The target is glutathione S-transferase: MHTLFYSPAACSLAPHIVLEEIGKPFGLELVRAGVDTVKPDWFARNPKGRVPALTGVPGSIGGGPDLLTECNAIMIYLARTNPEVGLVPADPAREARMIEWMNWLAASFHAAAYASVRRPGRFLDDPALHPQLQEKGMRTVKEHCALIDRILADGRDWAVPGGYTLADPYLFTFYVFLYRFEGFDRSPYPAWTAHAAKVLERPAVRRALAQEGIAMDLPA

The starting binder is a nanobody: QVQLQESGGGLVQAGGSLRLSCTTSGFTYGNPVKSWFRQAPGEEREFVGAIGPLNIILDYADSVKGRFTISRDNAKNTFYLQMNSLKTEDTAVYYCAKGKKDGLDTAESAMGYWGQGTQVTVSS

Predicted structure:
Amino acid sequence: MHTLFYSPAACSLAPHIVLEEIGKPFGLELVRAGVDTVKPDWFARNPKGRVPALTGVPGSIGGGPDLLTECNAIMIYLARTNPEVGLVPADPAREARMIEWMNWLAASFHAAAYASVRRPGRFLDDPALHPQLQEKGMRTVKEHCALIDRILADGRDWAVPGGYTLADPYLFTFYVFLYRFEGFDRSPYPAWTAHAAKVLERPAVRRALAQEGIAMDLPA
Amino acid sequence: QVQLQESGGGLVQAGGSLRLSCTTSGFTYGNPVKSWFRQAPGEEREFVGAIGPLNIILDYADSVKGRFTISRDNAKNTFYLQMNSLKTEDTAVYYCAKGKKDGLDTAESAMGYWGQGTQVTVSS
């Protein structure tokens, strides 16, 4: 049985949804971002000091327990060990488009744009420079939101046309990230909002949100 | 330049209800914890309750559980404290507060922005 270490409404929501889509028993352990993640006992478990992390995956990187880290690695592992759920397309081209979404979201959106706004100290030591970095970062976040919206607006059923894949709960998780910006205007992104509403209709998604204590209202 | 403004205080009979509002202004790049504290005359300021992003209820003080509810309206940049079944010991100045940083820390020392307070008086 795997245990997922998570923080509410963080990137760990994506693999949490995947575990619920699979529907097998799993453990869930809260590691609060900015509170628990900065403590020595967490670094002893995960030297990267972050969530998500998944237990029970052999071959750990560096001297820790059998702990798998990185959101996309965790989701791909879970989907590949439960192929009957169908979260990874069998067609190689559709699989490549799923991975394209997942890589771009992790690198360009999360680690670069989003982090420059939310974690400016990762980029610049001098706090006097943080407002300039954050202002630029927010423009980049909005550019990425607009791109997601344009892609989703072409009549497709899911992020990768033809079926629900790992890209969909990950995109939904990034939609949830917009709520992490107080007063963020989501009205320019109606296609992304419609996609998020469609993902939210899934019972697995509703269960994951309830387990994290999230009461999410979609924009009108 | 972040500002918080309470409203809705006043005099109420024991057993009654009152709803406090806290309107926030000024831009932040996060969505830190929003919380209510109160201070009775001659006492230390005490925690009442807190709400996180996406309406995650983080905690309530034992003395108010089941009687008080925190909620928020993101469109209005406002969060609320609904106070039901009020008791004379609920008499205090009520303060709204907002965390210094994004996160889930509800400690008083984690709050970076405070309203000026609104008086709630519960008469017997």
């Amino acid at each position: 049985m795997h245990t997922l270490f998570y923080s509410p409404a963080a990137c760990s929501l994506a693999p949490h949804i995947v575990l619920e889509e699979i529907g097998k028993p799993f453990g869930l352990e809260l590691v609060r971002a900015g509170v628990d993640t900065v403590k020595p006992d967490w670094f002893a478990r995960n030297p990267k000091g972050r969530v998500p992390a998944l237990t029970g995956v052999p071959g750990s990187i560096g001297g820790g327990p059998d702990l798998l880290t990185e959101c996309n690695a965790i989701m791909i592992y879970l989907a590949r060990t439960n192929p009957e759920v169908g979260l990874v397309p069998a067609d190689p081209a559709r699989e490549a488009r799923m991975i394209e979404w997942m890589n771009w979201l992790a690198a360009s959106f999360h680690a670069a744009a989003y982090a420059s706004v939310r974690r400016p100290g990762r980029f610049l030591d001098d706090p006097a420079l943080h407002p300039q970095l954050q202002e630029k970062g927010m423009r980049t976040v909005k550019e990425h939101c607009a791109l997601i919206d344009r892609i989703l607006a072409d009549g497709r059923d899911w992020a990768v046309p033809g079926g629900y894949t790992l890209a969909d709960p990950y995109l939904f998780t990034f939609y949830v990230f917009l709520y992490r910006f107080e007063g963020f205007d989501r009205s320019p992104y109606p296609a992304w909002t419609a996609h998020a509403a469609k993902v939210l209709e899934r019972p697995a998604v509703r269960r994951a949100l309830a387990q994290e204590g999230i009461a999410m209202d979609l924009p009108a | 330049q972040v500002q918080l403004q309470e409203s809705g205080g006043g005099l109420v009979q024991a057993g009654g209800s009152l709803r406090l509002s806290c309107t926030t202004s000024g831009f932040t790049y996060g969505n830190p914890v929003k919380s209510w504290f109160r201070q009775a005359p001659g006492e230390e300021r005490e925690f009442v309750g807190a709400i996180g992003p996406l309406n995650i209820i983080l905690d309530y003080a034992d003395s108010v559980k089941g009687r008080f509810t925190i909620s928020r309206d993101n469109a209005k940049n406002t969060f609320y404290l609904q106070m039901n079944s009020l008791k004379t010991e609920d008499t205090a100045v009520y303060y709204c507060a907002k965390g210094k940083k994004d996160g889930l820390d509800t400690a008083e020392s984690a709050m970076g922005y405070w309203g000026q307070g609104t008086q709630v008086t519960v008469s017997s």

The site combines target helices, which bear Arg118, Tyr179 and Arg180, with loops around Pro8, Arg32, Glu182 and Ile214. The binder's CDR1 loop lies along target Tyr179, Arg180 and Glu182, CDR2 meets Tyr179 and Ile214, and CDR3 reaches Pro8, Arg32 and Arg118. Numbering is sequential along each chain, without an antibody scheme. All structures and changes in binding are computed, not measured. Substitutions are made in the working design, the best binder so far.

For the F27R/L54R variant, predicted binding is far worse, and no reliable placement on the target emerges. In the starting binder, Phe27 only grazes target Glu182, whereas Leu54 nestles among target Tyr179, Ile214 and Met216. A charge probably suits that hydrophobic patch poorly, although the two substitutions cannot be judged separately. Neither is kept.

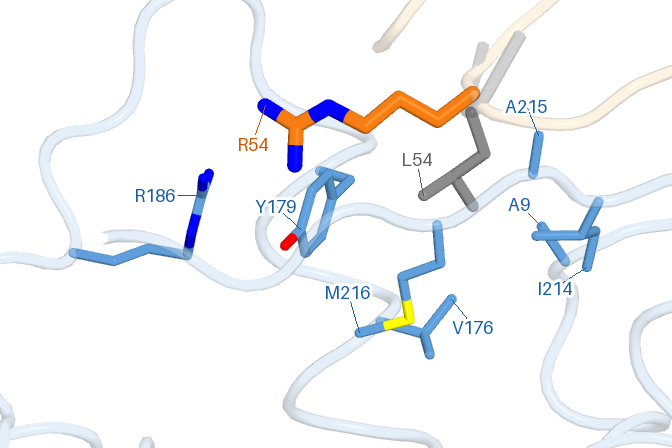
L54R is laid onto the earlier pose, with the old side chain gray, the new one orange, and target residues including Tyr179, Ile214 and Met216 blue. Dashes in these pictures mark polar contacts in a single prediction; the text goes by what most predictions agree on, which may be fewer bonds.

In silico, the G30I variant's affinity improves over the starting design. Position 30 retains its backbone hydrogen bond to target Glu182, and binder Phe27 gains a contact with target Gly183. Isoleucine allows fewer backbone conformations than glycine, so it may steady CDR1. This becomes the working design.

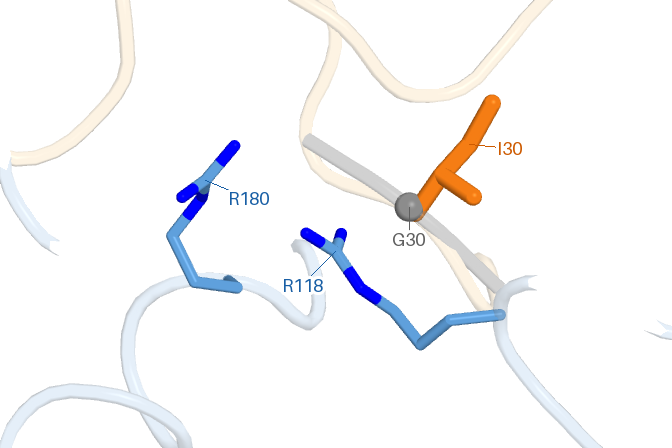
G30I is shown with target Arg118 and Arg180.

By prediction, D105L would make binding weaker. Leucine rests against target Val35 just as aspartate does, but binder Ile30 loses its backbone bond to target Glu182, and Phe27 leaves target Gly183. The cost may therefore arise indirectly, in CDR1. The working design keeps Asp105.

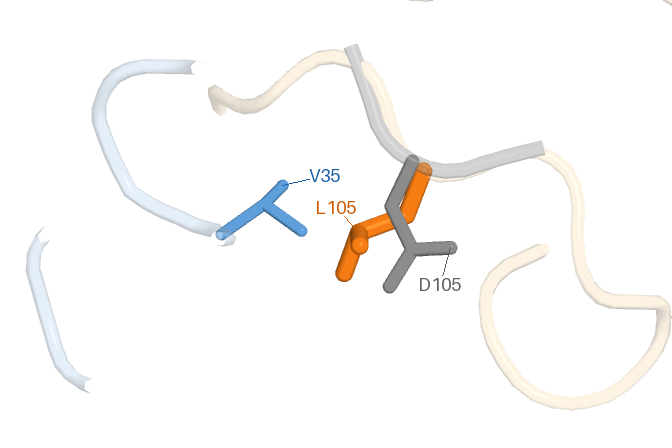
D105L is shown with target Val35.

The modelled interaction with the target benefits from P53V/D105N. Binder Pro53 contacts target Arg180, and valine extends that contact to Tyr179. Asn105 gives up aspartate's steady contact with target Val35, while binder Phe27 parts from Gly183. Added nonpolar packing at position 53 is a plausible explanation, but this pair alone cannot establish it. Both substitutions are carried forward.

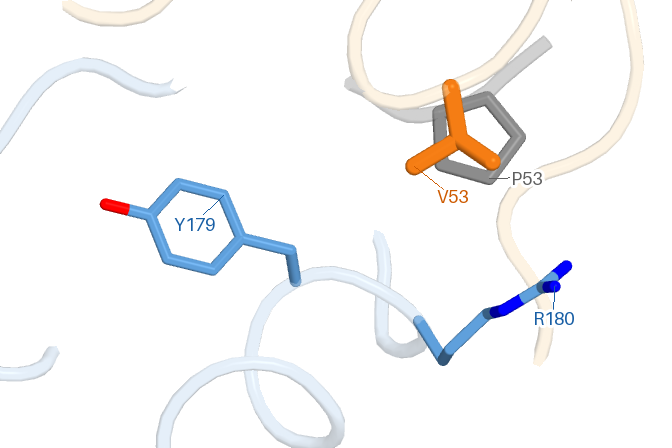
P53V is shown with target Tyr179 and Arg180.

In the calculation, G52L renders the binder stickier toward the target. Glycine makes no lasting contact, whereas leucine brushes target Pro8 and Arg180. In CDR3, Leu104 gains a backbone hydrogen bond to target Ala33, and Asn105 meets target Val35. Meanwhile, binder Ile30 loses its backbone bond to target Glu182, and binder Asn55 and Lys98 lose packing against Ala215 and Glu182, respectively. The added bulk may help by reseating the loops. Leu52 joins the working design.

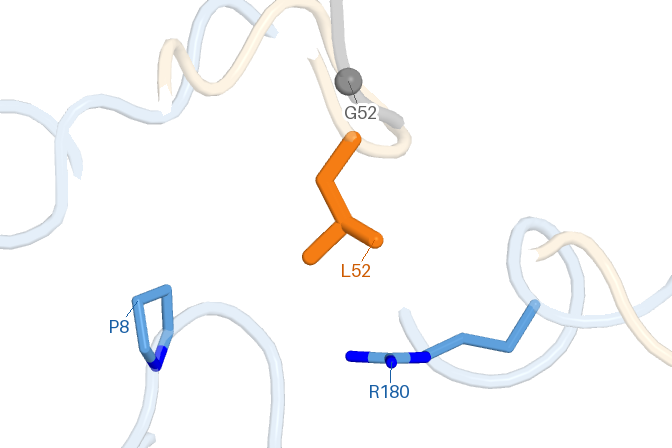
G52L is shown with target Pro8 and Arg180.

For the Y29F/D102W variant, computed binding is much worse. Without its hydroxyl, the ring at position 29 still lies against target Val117 and Gln134 but exchanges Met138 for Glu135. Binder Asp102 forms salt bridges with target Arg118, Arg119 and Arg180, while tryptophan merely leans on Arg118 and Arg180. Losing the charge that complements this arginine cluster is the likelier cause, though Y29F may contribute. Both are discarded.

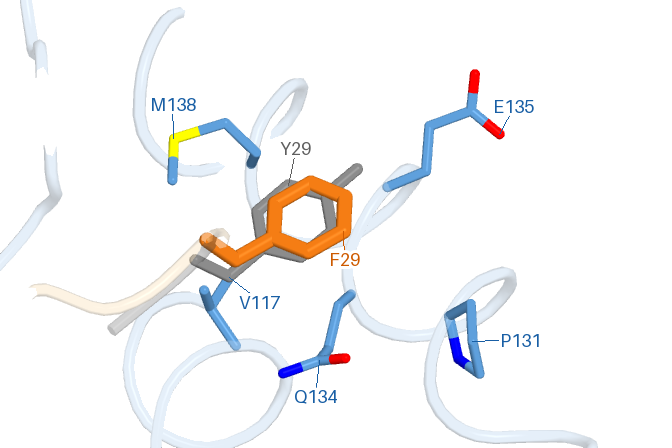
Y29F is shown with target Val117, Gln134, Glu135 and Met138.

The I30Q variant's predicted affinity declines relative to the working design. Binder Ile30 now lies against target Arg118, and glutamine replaces this packing with a hydrogen bond to that residue's backbone. Binder Asp102 gains packing against Arg118 but loses its salt bridge to target Arg180. The new bond apparently does not repay these losses, and Ile30 stays.

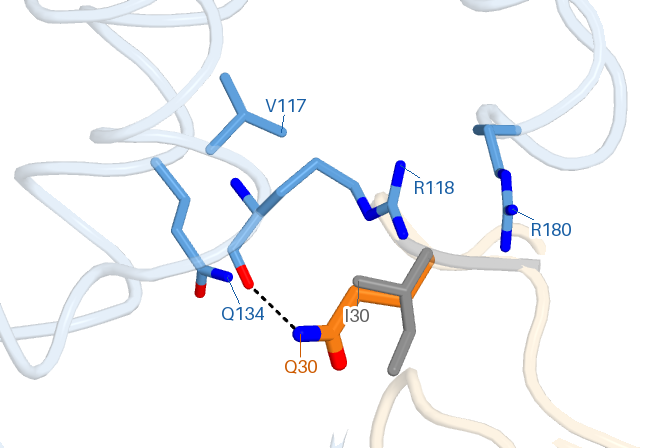
I30Q is shown with target Val117, Arg118, Gln134 and Arg180.

L104V is expected to make binding weaker. Leucine spans target Pro8, Arg32 and Ala33 and forms a backbone hydrogen bond with Ala33. Valine retains only the Arg32 contact, although binder Asp102 gains packing against target Arg118. Shorter and branched nearer the backbone, valine probably cannot cover this surface. Leu104 is retained.

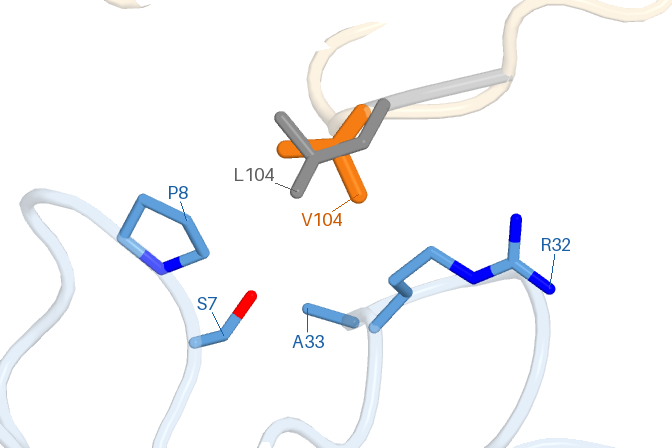
L104V is shown with target Ser7, Pro8, Arg32 and Ala33.

The computed interaction between the target and the G103S variant benefits. Glycine only skims target Ala33, whereas serine sits against target Gly34 and hydrogen-bonds to its backbone. An exposed loop backbone offers polar partners, which a small hydroxyl-bearing residue seems well suited to use. Ser103 enters the working design.

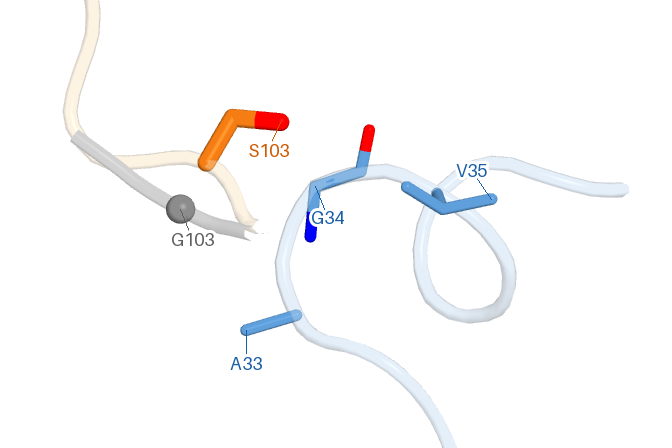
G103S is shown with target Ala33, Gly34 and Val35.

As modelled, N55D/K98V leaves the binder less sticky toward the target. Position 55 moves from glancing contact with target Gly213 and Ala215 to firmer contact with Ala215. Valine at 98 abolishes lysine's salt bridge to target Glu182, and binder Thr24 and Thr28 lose their hydrogen bonds to the same glutamate. Disruption of this polar network could explain the decline, but the effect of Asp55 is not isolated. Neither substitution is adopted.

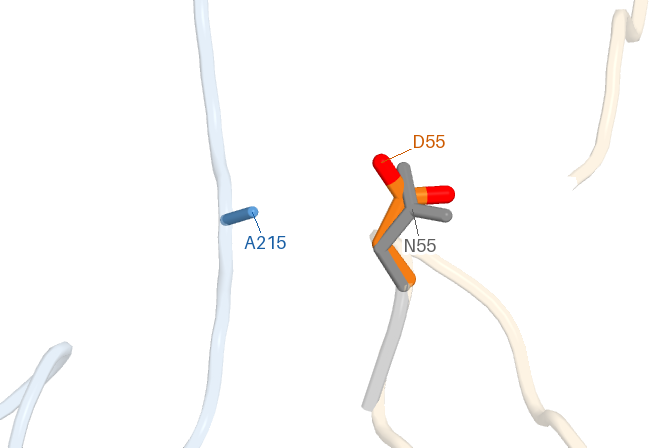
N55D is shown with target Ala215.

For the L104Q variant, predicted binding is worse. Glutamine preserves the backbone bond to target Ala33, lies against Arg32 and Ala33, and adds hydrogen bonds to Ser7 and Arg32. However, it lacks leucine's contact with target Pro8. A polar group must shed water to enter an interface, so the extra bonds may be worth less than the nonpolar packing they replace. Leu104 stays.

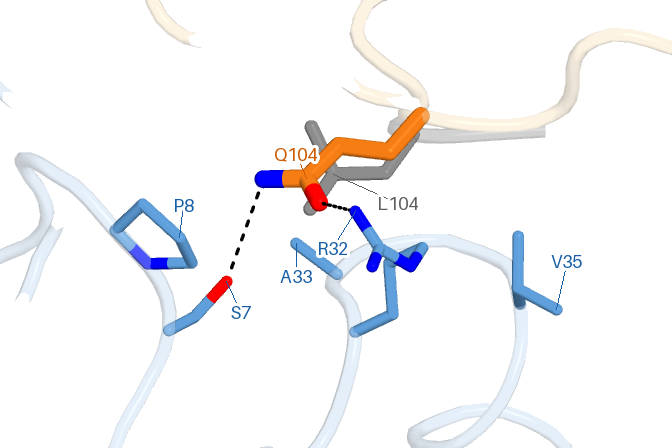
L104Q is shown with target Ser7, Pro8, Arg32 and Ala33.

In silico, the N105D variant's affinity is about on par with the working design. Both residues contact target Val35, and the charge appears to matter little. Because this substitution restores the starting residue, it suggests that P53V supplies the earlier gain from P53V/D105N, although the surrounding design has since changed. The working design keeps Asn105.

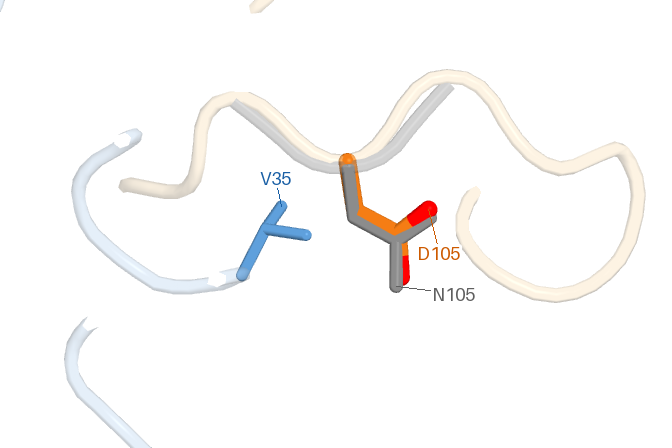
N105D is shown with target Val35.

By prediction, N55F would make binding far weaker. Asparagine lightly touches target Gly213 and Ala215, while phenylalanine settles against Ile214. With that change, binder Leu54 loses target Met216, binder Ile56 loses target Pro8, and Ser103 loses its hydrogen bond to target Gly34. The bulky ring seems to find its contact by displacing others, and it is set aside.

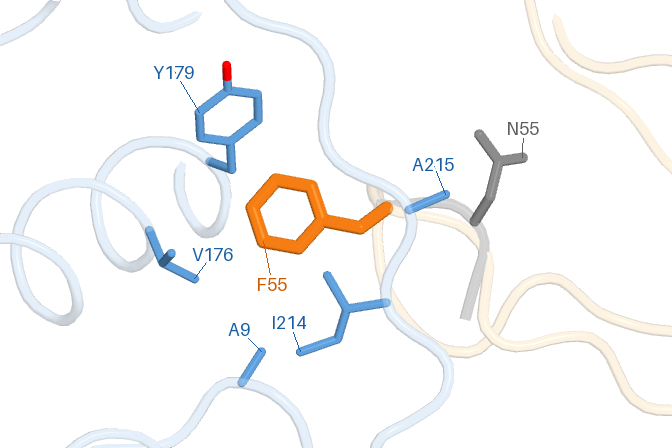
N55F is shown with target Tyr179, Ile214 and Ala215.

The modelled interaction suffers with I30G/V53P, which restores two starting residues. Glycine gives up isoleucine's packing against target Arg118, and proline only grazes target Tyr179 and Arg180, where valine rests firmly on Arg180. Binder Thr28 also loses its hydrogen bond to target Glu182, and Asn31 its bonds to the backbone of target Tyr179 and Arg180. Ile30 and Val53 may together help hold CDR1 in place, and both remain.

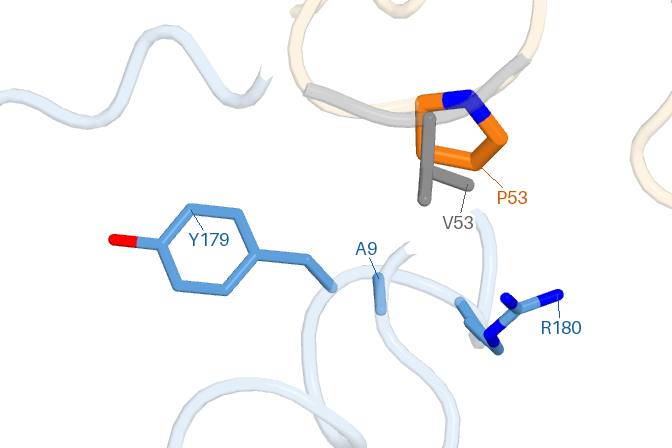
V53P is shown with target Ala9, Tyr179 and Arg180.

In the calculation, L104N renders the binder far less sticky. Asparagine keeps the backbone bond to target Ala33 and adds a hydrogen bond to Ser7, but forfeits leucine's packing against Pro8 and Arg32. Binder Ser103 loses its bond to target Gly34, and Ile30 leaves target Arg118, although binder Asp102 gains packing there. Asparagine may combine the drawbacks of valine and glutamine, being both short and polar. It is not kept.

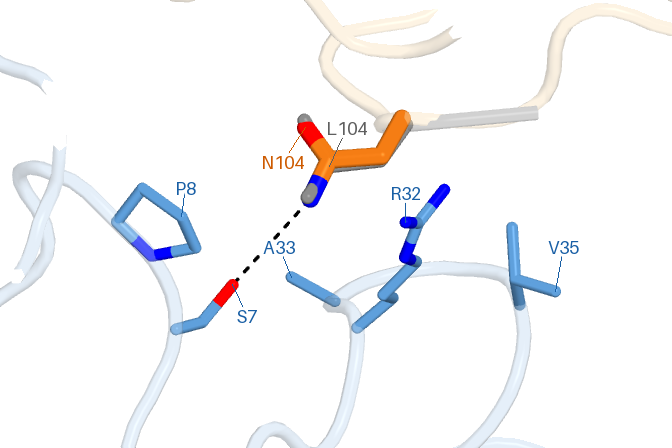
L104N is shown with target Ser7, Pro8, Arg32 and Ala33.

The best design overall carries G30I/G52L/P53V/G103S/D105N. Its interface is modelled with confidence, and its predicted binding is far better than that of the starting nanobody.

Its sequence is: QVQLQESGGGLVQAGGSLRLSCTTSGFTYINPVKSWFRQAPGEEREFVGAILVLNIILDYADSVKGRFTISRDNAKNTFYLQMNSLKTEDTAVYYCAKGKKDSLNTAESAMGYWGQGTQVTVSS

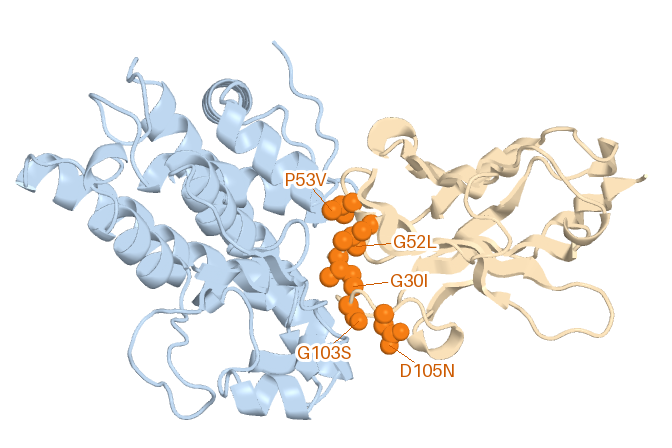
The final complex shows the target in pale blue and the binder in pale orange, with side chains that differ from the start as orange spheres.

Against this target, the predictions favor nonpolar packing alongside matched charges. Binder Leu54 and Ile56 cover the patch around target Ile214, and binder Tyr29 lies on Val117, Gln134 and Met138. Position 104 does best with leucine, which reaches both target Pro8 and Arg32. An acidic residue at 102 complements target Arg118 and Arg119, while binder Lys34, Lys98, Thr24 and Thr28 surround target Glu182. Binder Asn31 and the small, polar Ser103 bond to the target's backbone. Branched hydrophobic side chains are favored at 30, 52 and probably 53, and position 105 accepts asparagine or aspartate.

The predictions disfavor a shorter or polar residue at 104, glutamine at 30, leucine at 105 and a bulky ring at 55. On the less direct evidence of paired substitutions, they also argue against placing a charge at 54 or removing the charges at 98 and 102. A new contact is favored only when it outweighs what it costs the rest of the interface.